# Nanobody mutations against an Asp23/Gls24 family protein

The target was an Asp23/Gls24 family envelope stress response protein from Actinomycetes.

Target sequence: MAEQPGKQQTATPADIVAEAVGSVPGVAGLHSGMFGEVGTYLPGRRVSGVRLSEGVTEVHVTLHFGAPVRQTAAQIRDVVATMVGGRVDVTVEDVVAPGYELDTEGSSRA

Starting nanobody, numbered sequentially along the chain: QVQLQESGGGLVQPGGSLRLSCAASGTLASIPLLGWYRQAPGKERELVASITKSDSTLYAESVEGRFTISRDNVKNTLYLQMNSLKPEDTAMYYCRDIIRGSWGQGTQVTVSS

A model of the two together, with the target as the first chain:
């Protein structure tokens, strides 16, 4: 997706990707990696679990236990690729039990 | 049960404008990712514009600068303003809840040279 022409909207592609991924059924949350290494740093804030590179978008997630892992990852890839194009790499970092709320201390949540 | 209904399509000359509407039966503001897709004859369906729950937007390169996606949460309606239309914009246009997969029935846009 070319952001340069018609730019100056308020959200970045990383924000939009993160919001979309978090809404996919089976996704418990975005995962920033063990040391917080996966993310996009912006002025005054960070988007966890999304890294945009030339031609590749990386998305790291935690899924709910019981989510169909391959199917959920495929849906994430399709949604993100539709939005930003290029190759999309989805990494499932963790799985959490249903009914456990994902602790966001390792994730950037407002 | 999600219901989506497109309208506003029609025949227009190159360089013209149209505004498409998509009425939703549910609460539009709560849908996490909405989009407008199009499908030209003999081609695959493609996303041309998307809008998030927080009103962030992205566009396909082919329509950037010419199309604007927006929504009116009071009227519960998603819009696509299409300007500077070209013959290659001729297609059936669909609105969609991208995450949940719900589609509208489509509205035809024909740009006749």
């Amino acid at each position: 997706m070319a952001e340069q022409p018609g730019k100056q909207q308020t959200a970045t592609p990383a924000d939009i990707v993160a919001e979309a991924v978090g809404s996919v059924p089976g996704v418990a949350g975005l995962h920033s990696g063990m040391f917080g290494e996966v993310g996009t740093y912006l002025p005054g804030r960070r988007v966890s679990g999304v890294r945009l590179s030339e031609g590749v978008t990386e998305v790291h997630v935690t899924l709910h236990f019981g989510a169909p892992v391959r199917q959920t990852a495929a849906q994430i890839r399709d949604v993100v690729a539709t939005m930003v194009g290029g190759r999309v790499d989805v990494t499932v970092e963790d799985v959490v039990a249903p009914g456990y709320e994902l602790d966001t201390e390792g994730s950037s949540r407002a | 049960q999600v219901q989506l209904q497109e309208s506003g399509g029609g025949l227009v000359q190159p360089g013209g404008s149209l505004r498409l509407s998509c009425a939703a039966s549910g609460t539009l503001a709560s849908i996490p990712l909405l989009g407008w897709y199009r499908q030209a004859p003999g081609k695959e369906r493609e996303l041309v514009a998307s809008i998030t729950k927080s009103d962030s937007t992205l566009y396909a390169e082919s329509v950037e600068g010419r199309f604007t996606i927006s929504r009116d949460n009071v009227k519960n309606t998603l819009y696509l303003q299409m300007n500077s239309l070209k013959p290659e914009d001729t297609a059936m246009y669909y609105c969609r809840d991208i995450i949940r997969g719900s589609w509208g029935q489509g509205t035809q846009v024909t740009v006749s040279s």

All structures were modeled, so every effect on binding is a prediction rather than a measurement.

## 1. L33F+S50E+Y59F

After L33F+S50E+Y59F, the binder was predicted to bind more loosely, and the starting design remained the template (the best design so far). In CDR1, Phe33 kept leucine's contacts with target Ala20 and Met83 and also reached Ile16. In CDR2, Glu50 pressed against target Met83, which serine had only grazed, and Phe59 brushed target Gln8. A carboxylate beside nonpolar methionine may have been costly, but the mutations were not tested separately.

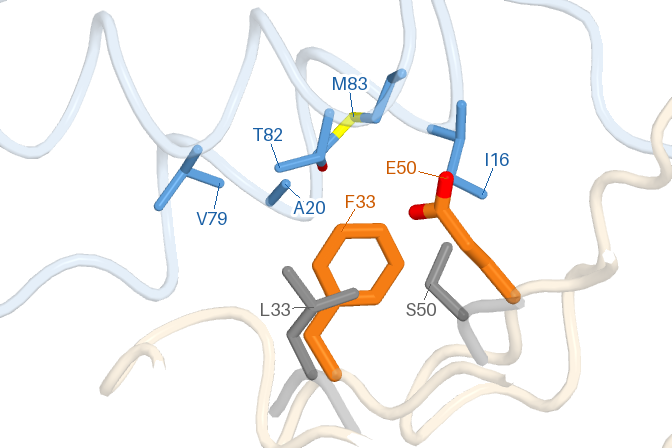
L33F and S50E near target Ile16, Ala20 and Met83, with old side chains gray, new ones orange and target residues blue. Only one of the repeated predictions is pictured each time, with dashes for its possible hydrogen bonds; the text follows the consensus of the predictions, so the two can differ.

## 2. P32S+K53S+R100S

Owing to P32S+K53S+R100S, the modeled complex weakened, and the set was discarded. Pro32 in CDR1 had rested against target Ser23, whereas serine hardly reached it. Binder position 53 still skimmed target Glu19, and position 100 in CDR3 had no stable contact either way. Losing the proline's packing, or lysine's positive charge near the glutamate, could have contributed.

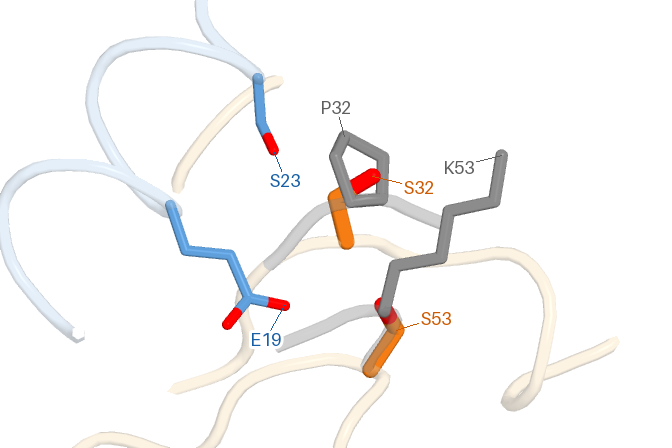
P32S and K53S with target Glu19 and Ser23.

## 3. T57S

Introduced into the template, T57S was a predicted improvement for binding and was carried forward. Thr57 in CDR2 had lightly touched target Gln9 and Ile16; serine, one methyl group smaller, lightly touched Thr10, Ala11 and Ile16. Binder Ile99 also lost its packing against target Ser23. These contacts did not explain the gain.

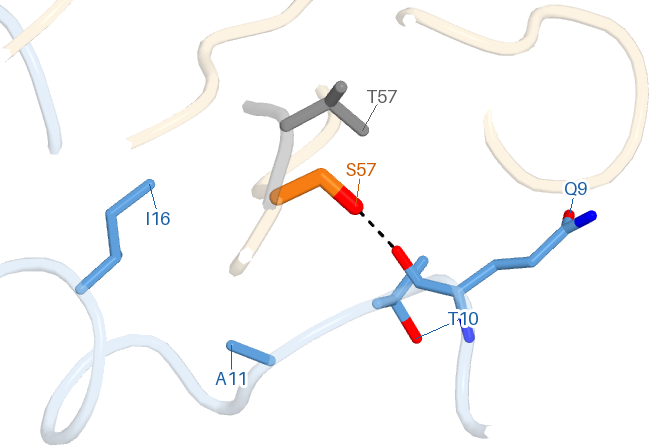
T57S with target Gln9, Thr10, Ala11 and Ile16.

## 4. L33R+I51R+S57F

When L33R+I51R+S57F was introduced, predicted binding declined sharply, and the template was retained. The variant could not be placed reliably on the target, so its contacts were unknown. Arg33 brought a charge where leucine had met nonpolar target Ala20 and Met83. Binder Ile51 had made no lasting target contact but may have supported the fold, and Phe57 added bulk at a marginal contact. Any of these could have been responsible.

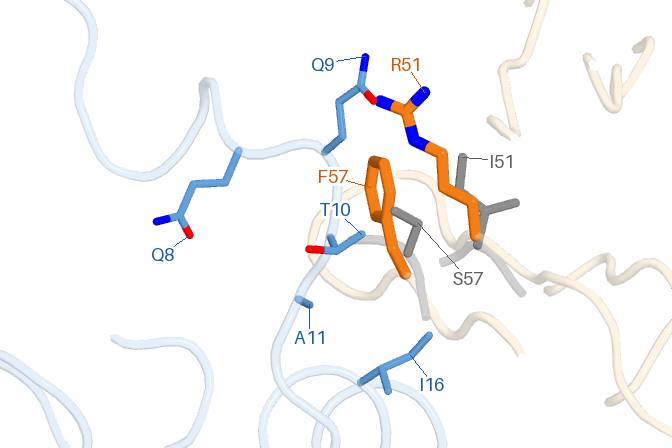
S57F and I51R, with the variant laid onto the earlier design's pose, and target Gln8 to Ala11 and Ile16.

## 5. S56G

After S56G, the binder was expected to bind tighter, and this variant became the template. Ser56 in CDR2 had grazed target Ala11, Ile16 and Glu19, and glycine grazed only the first two. Elsewhere, binder Ile99 gained contact with target Pro25, while binder Thr52 lost its packing against Ile16. Glycine permits unusual backbone angles and may have let the loop settle more comfortably.

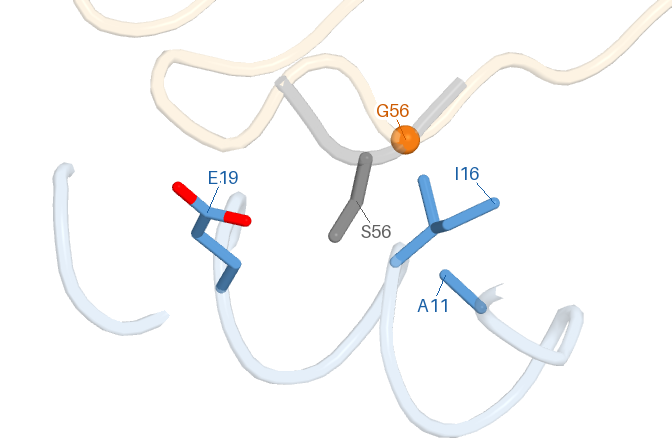
S56G with target Ala11, Ile16 and Glu19.

## 6. T52V+S57T+R100G

Owing to T52V+S57T+R100G, the modeled complex strengthened, and all three mutations entered the template. Thr52 in CDR2 had both touched and hydrogen-bonded to target Glu19. Valine, similar in shape but nonpolar, gave up the bond and lay against both Ile16 and Glu19.

The restored Thr57 brushed target Ile16 as serine had, and Gly100, like arginine, made no stable contact. Binder Ile99 regained target Ser23 but lost Val79. Hydrophobic cover of Ile16 was a plausible source of the gain, although no variant isolated it.

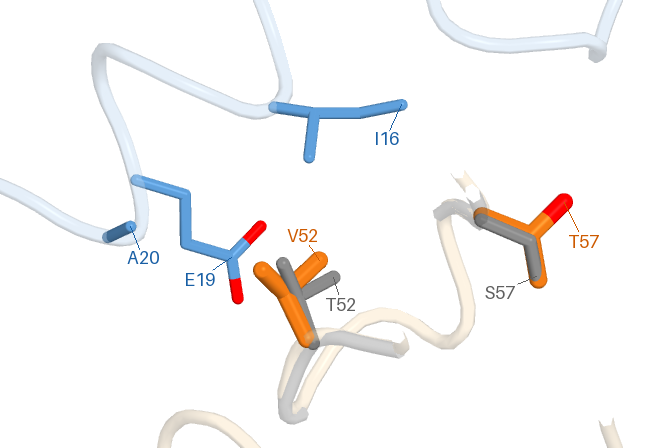
T52V and S57T with target Ile16, Glu19 and Ala20.

## 7. G56M

Introduced into the template, G56M was a neutral change for predicted binding and was not adopted. Methionine lay against target Ala11, Asp15, Ile16 and Glu19, where glycine had offered only glancing contact. The added packing may have been offset by the loss of glycine's backbone freedom.

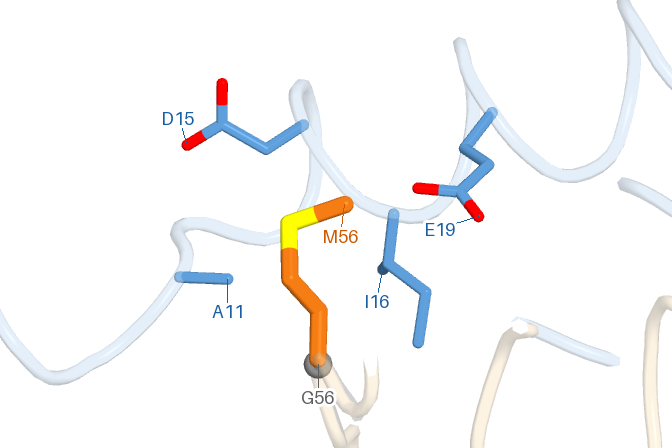
G56M with target Ala11, Asp15, Ile16 and Glu19.

## 8. S50F

When S50F was introduced, predicted binding fell steeply, and the template kept Ser50. The ring pressed against target Met83, which serine had scarcely reached, but binder Leu33 lost its own contact with that methionine. The larger residue apparently competed for space that was already well used.

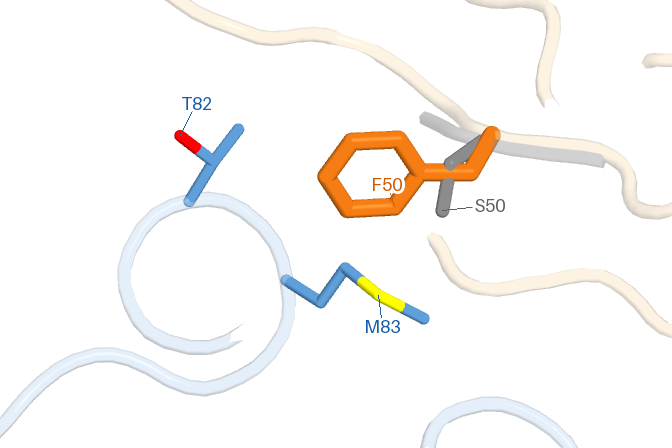
S50F with target Thr82 and Met83.

## 9. S54A

After S54A, the binder was predicted to bind more loosely, and the mutation was dropped. Ser54 in CDR2 had hydrogen-bonded to target Glu19 through both backbone and side chain. Alanine preserved only the backbone bond, suggesting that the hydroxyl's bond to the glutamate mattered.

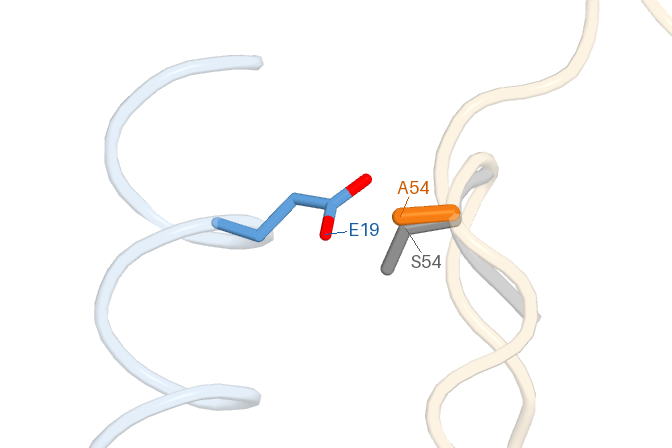
S54A with target Glu19.

## 10. L33E+S54E+G56L

Owing to L33E+S54E+G56L, the modeled complex weakened greatly, and the template stood. No dependable binding arrangement emerged. In the template's geometry, Glu33 would face nonpolar target Ala20 and Met83, and Glu54 would put a like charge beside target Glu19 in place of serine's hydrogen bonds. Leu56 added bulk where methionine had been tolerated, making the charges the likelier, though unproven, causes.

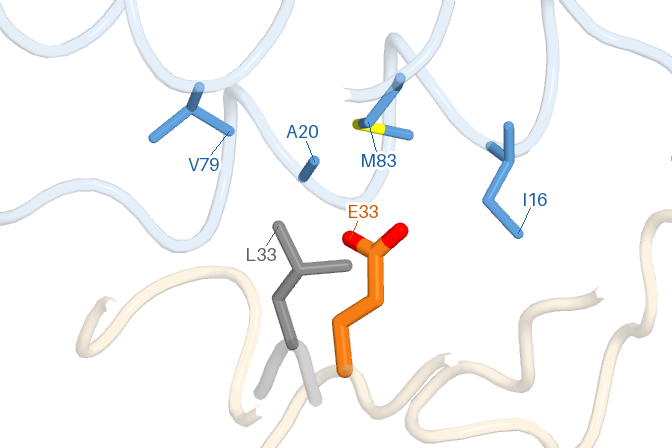
L33E with target Ile16, Ala20, Val79 and Met83.

## 11. S54K

Introduced into the template, S54K was a major setback for predicted binding and was rejected. Although its charge complemented target Glu19, lysine made no steady target contact, and both of serine's hydrogen bonds disappeared. Neighboring binder Lys53 also lost its backbone bond to Glu19 and merely rested against it, while binder Val52 gained target Ala20. The site seemed to depend on short-range bonding geometry more than on charge.

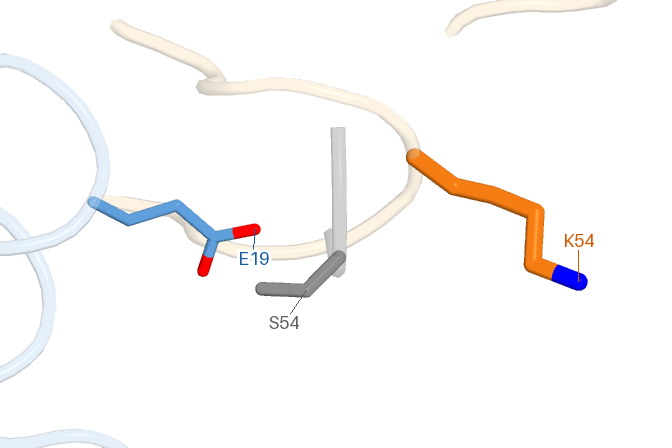
S54K with target Glu19.

## 12. S54Y

When S54Y was introduced, predicted binding declined markedly, and Ser54 stayed. Tyrosine only skimmed target Glu19, and the hydrogen bonds from binder positions 53 and 54 were again lost. New packing of binder Ile98 and Ile99 against target Val79 did not compensate. Alanine had spared the backbone bonding and cost less, which suggested that large side chains pushed this loop out of position.

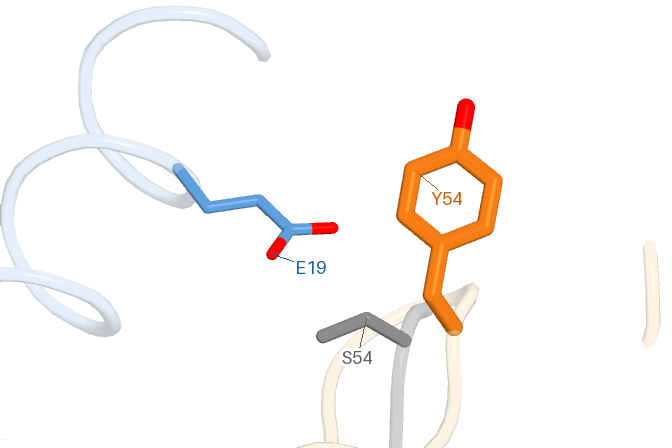
S54Y with target Glu19.

## 13. V52K

After V52K, the binder was expected to bind far more loosely, so the template kept valine. Lysine lay against target Glu19 but lacked valine's contact with Ile16, and the nanobody adopted a different pose. A long, charged side chain probably could not fit the compact, partly hydrophobic site.

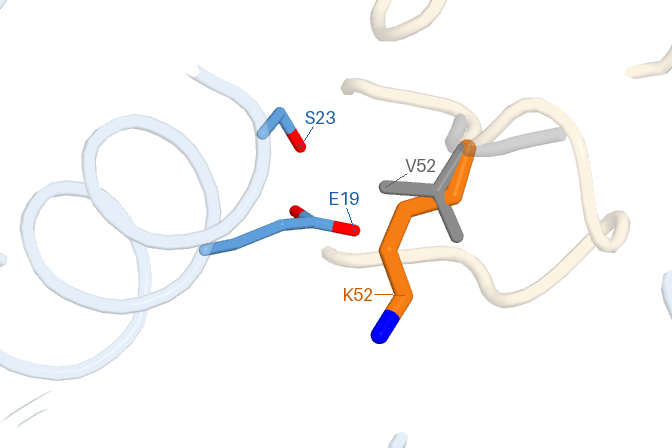
V52K, with the old binder laid onto the new pose, and target Glu19 and Ser23.

## 14. P32A+S50I+T57A

Owing to P32A+S50I+T57A, the modeled complex weakened, and the set was not kept. Ala32 had only faint contact with target Ser23, where proline had fitted closely, and Ala57 brushed target Ile16 as threonine had. Ile50 pressed against target Met83, while binder Leu58 lost that contact and binder Ile98 gained target Thr82. The displacement echoed S50F and suggested crowding around Met83, though the loss of proline may also have counted.

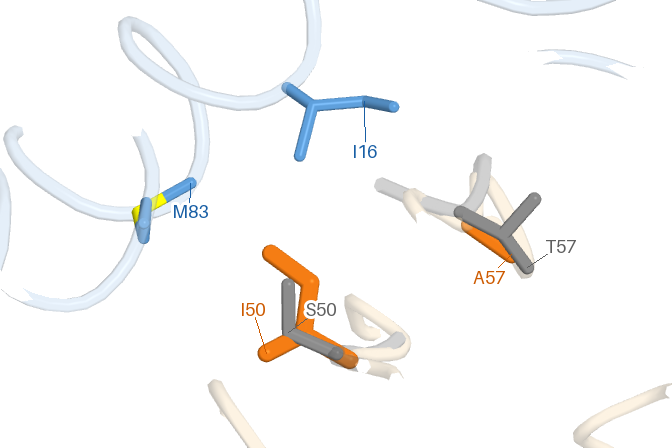
T57A and S50I with target Ile16 and Met83.

## 15. K53R

Introduced into the template, K53R was predicted to be neutral for binding, and lysine was retained. Both residues hydrogen-bonded to target Glu19 through the backbone, an interaction that an exchange of similar positive side chains would be expected to preserve.

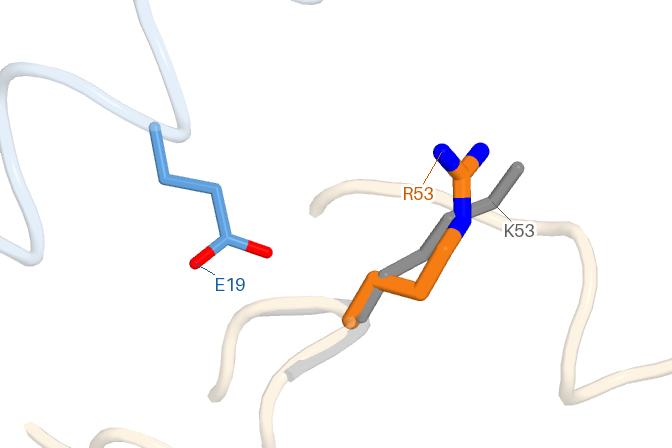
K53R with target Glu19.

## 16. L58R

When L58R was introduced, predicted binding dropped substantially, and the template was unchanged. At this CDR2 position, arginine kept leucine's contacts with target Pro13, Ile16 and Met83 and added a hydrogen bond to the Met83 backbone. However, binder Leu33 lost target Ala20, and binder Tyr37 lost target Thr82. Placing a charge on this hydrophobic patch and disturbing nearby packing probably outweighed the new bond.

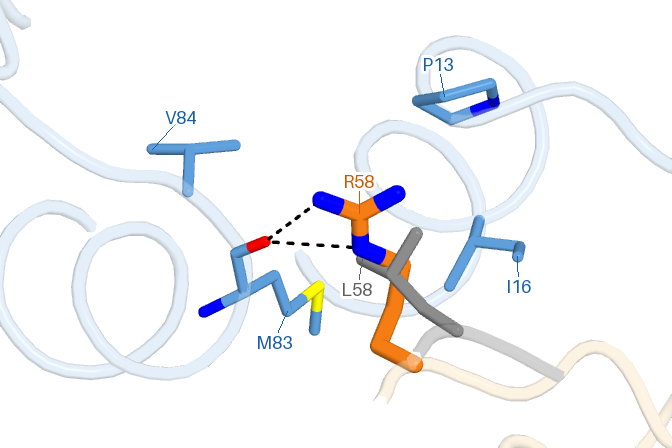
L58R with target Pro13, Ile16, Met83 and Val84.

## Final design

The best design came from trial 6 and differed from the start by T52V+S56G+R100G, since T57S had been reversed. It was predicted to bind far better than the starting nanobody, and its interface was modeled with confidence.

Final sequence: QVQLQESGGGLVQPGGSLRLSCAASGTLASIPLLGWYRQAPGKERELVASIVKSDGTLYAESVEGRFTISRDNVKNTLYLQMNSLKPEDTAMYYCRDIIGGSWGQGTQVTVSS

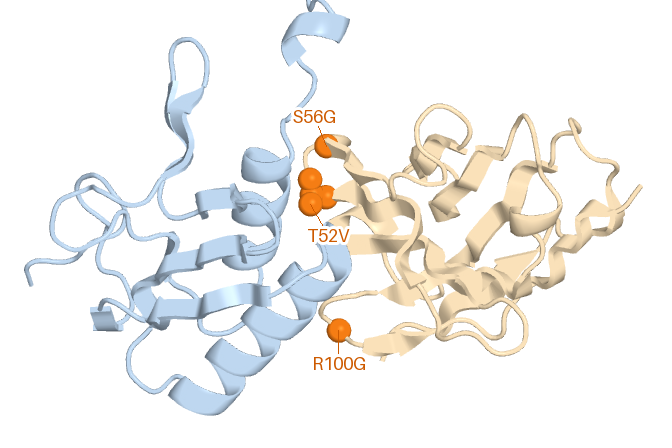
The final complex, with the target pale blue, the binder pale orange and side chains that differ from the start as orange spheres.

## What the predictions favored

The predictions favored moderately sized hydrophobic side chains against the target's helices: binder Leu33 on Ala20 and Met83, Val52 on Ile16 and Glu19, and Leu58 on Pro13, Ile16 and Met83. Around them, binder Pro32 met target Ser23, and framework Tyr37 and Leu47 met target Thr82. Binder Ile99 lay against target Ser23 and Val24 and made a backbone hydrogen bond to Gln75. Tyr37, Leu47 and Ile99 were never varied, and Pro32 and Leu33 only alongside other mutations.

Target Glu19 was the main polar anchor. It was best served by a small hydroxyl-bearing residue, serine, at binder position 54, together with backbone bonds from positions 53 and 54. Position 53 accepted lysine or arginine, and position 56 did equally well with glycine or methionine.

The predictions disfavored residues larger than serine at binder positions 50 and 54, and charged residues at 52, 58 and probably 33. Extra contacts did not help when they came at the expense of the packing around target Met83 or the hydrogen bonds to Glu19.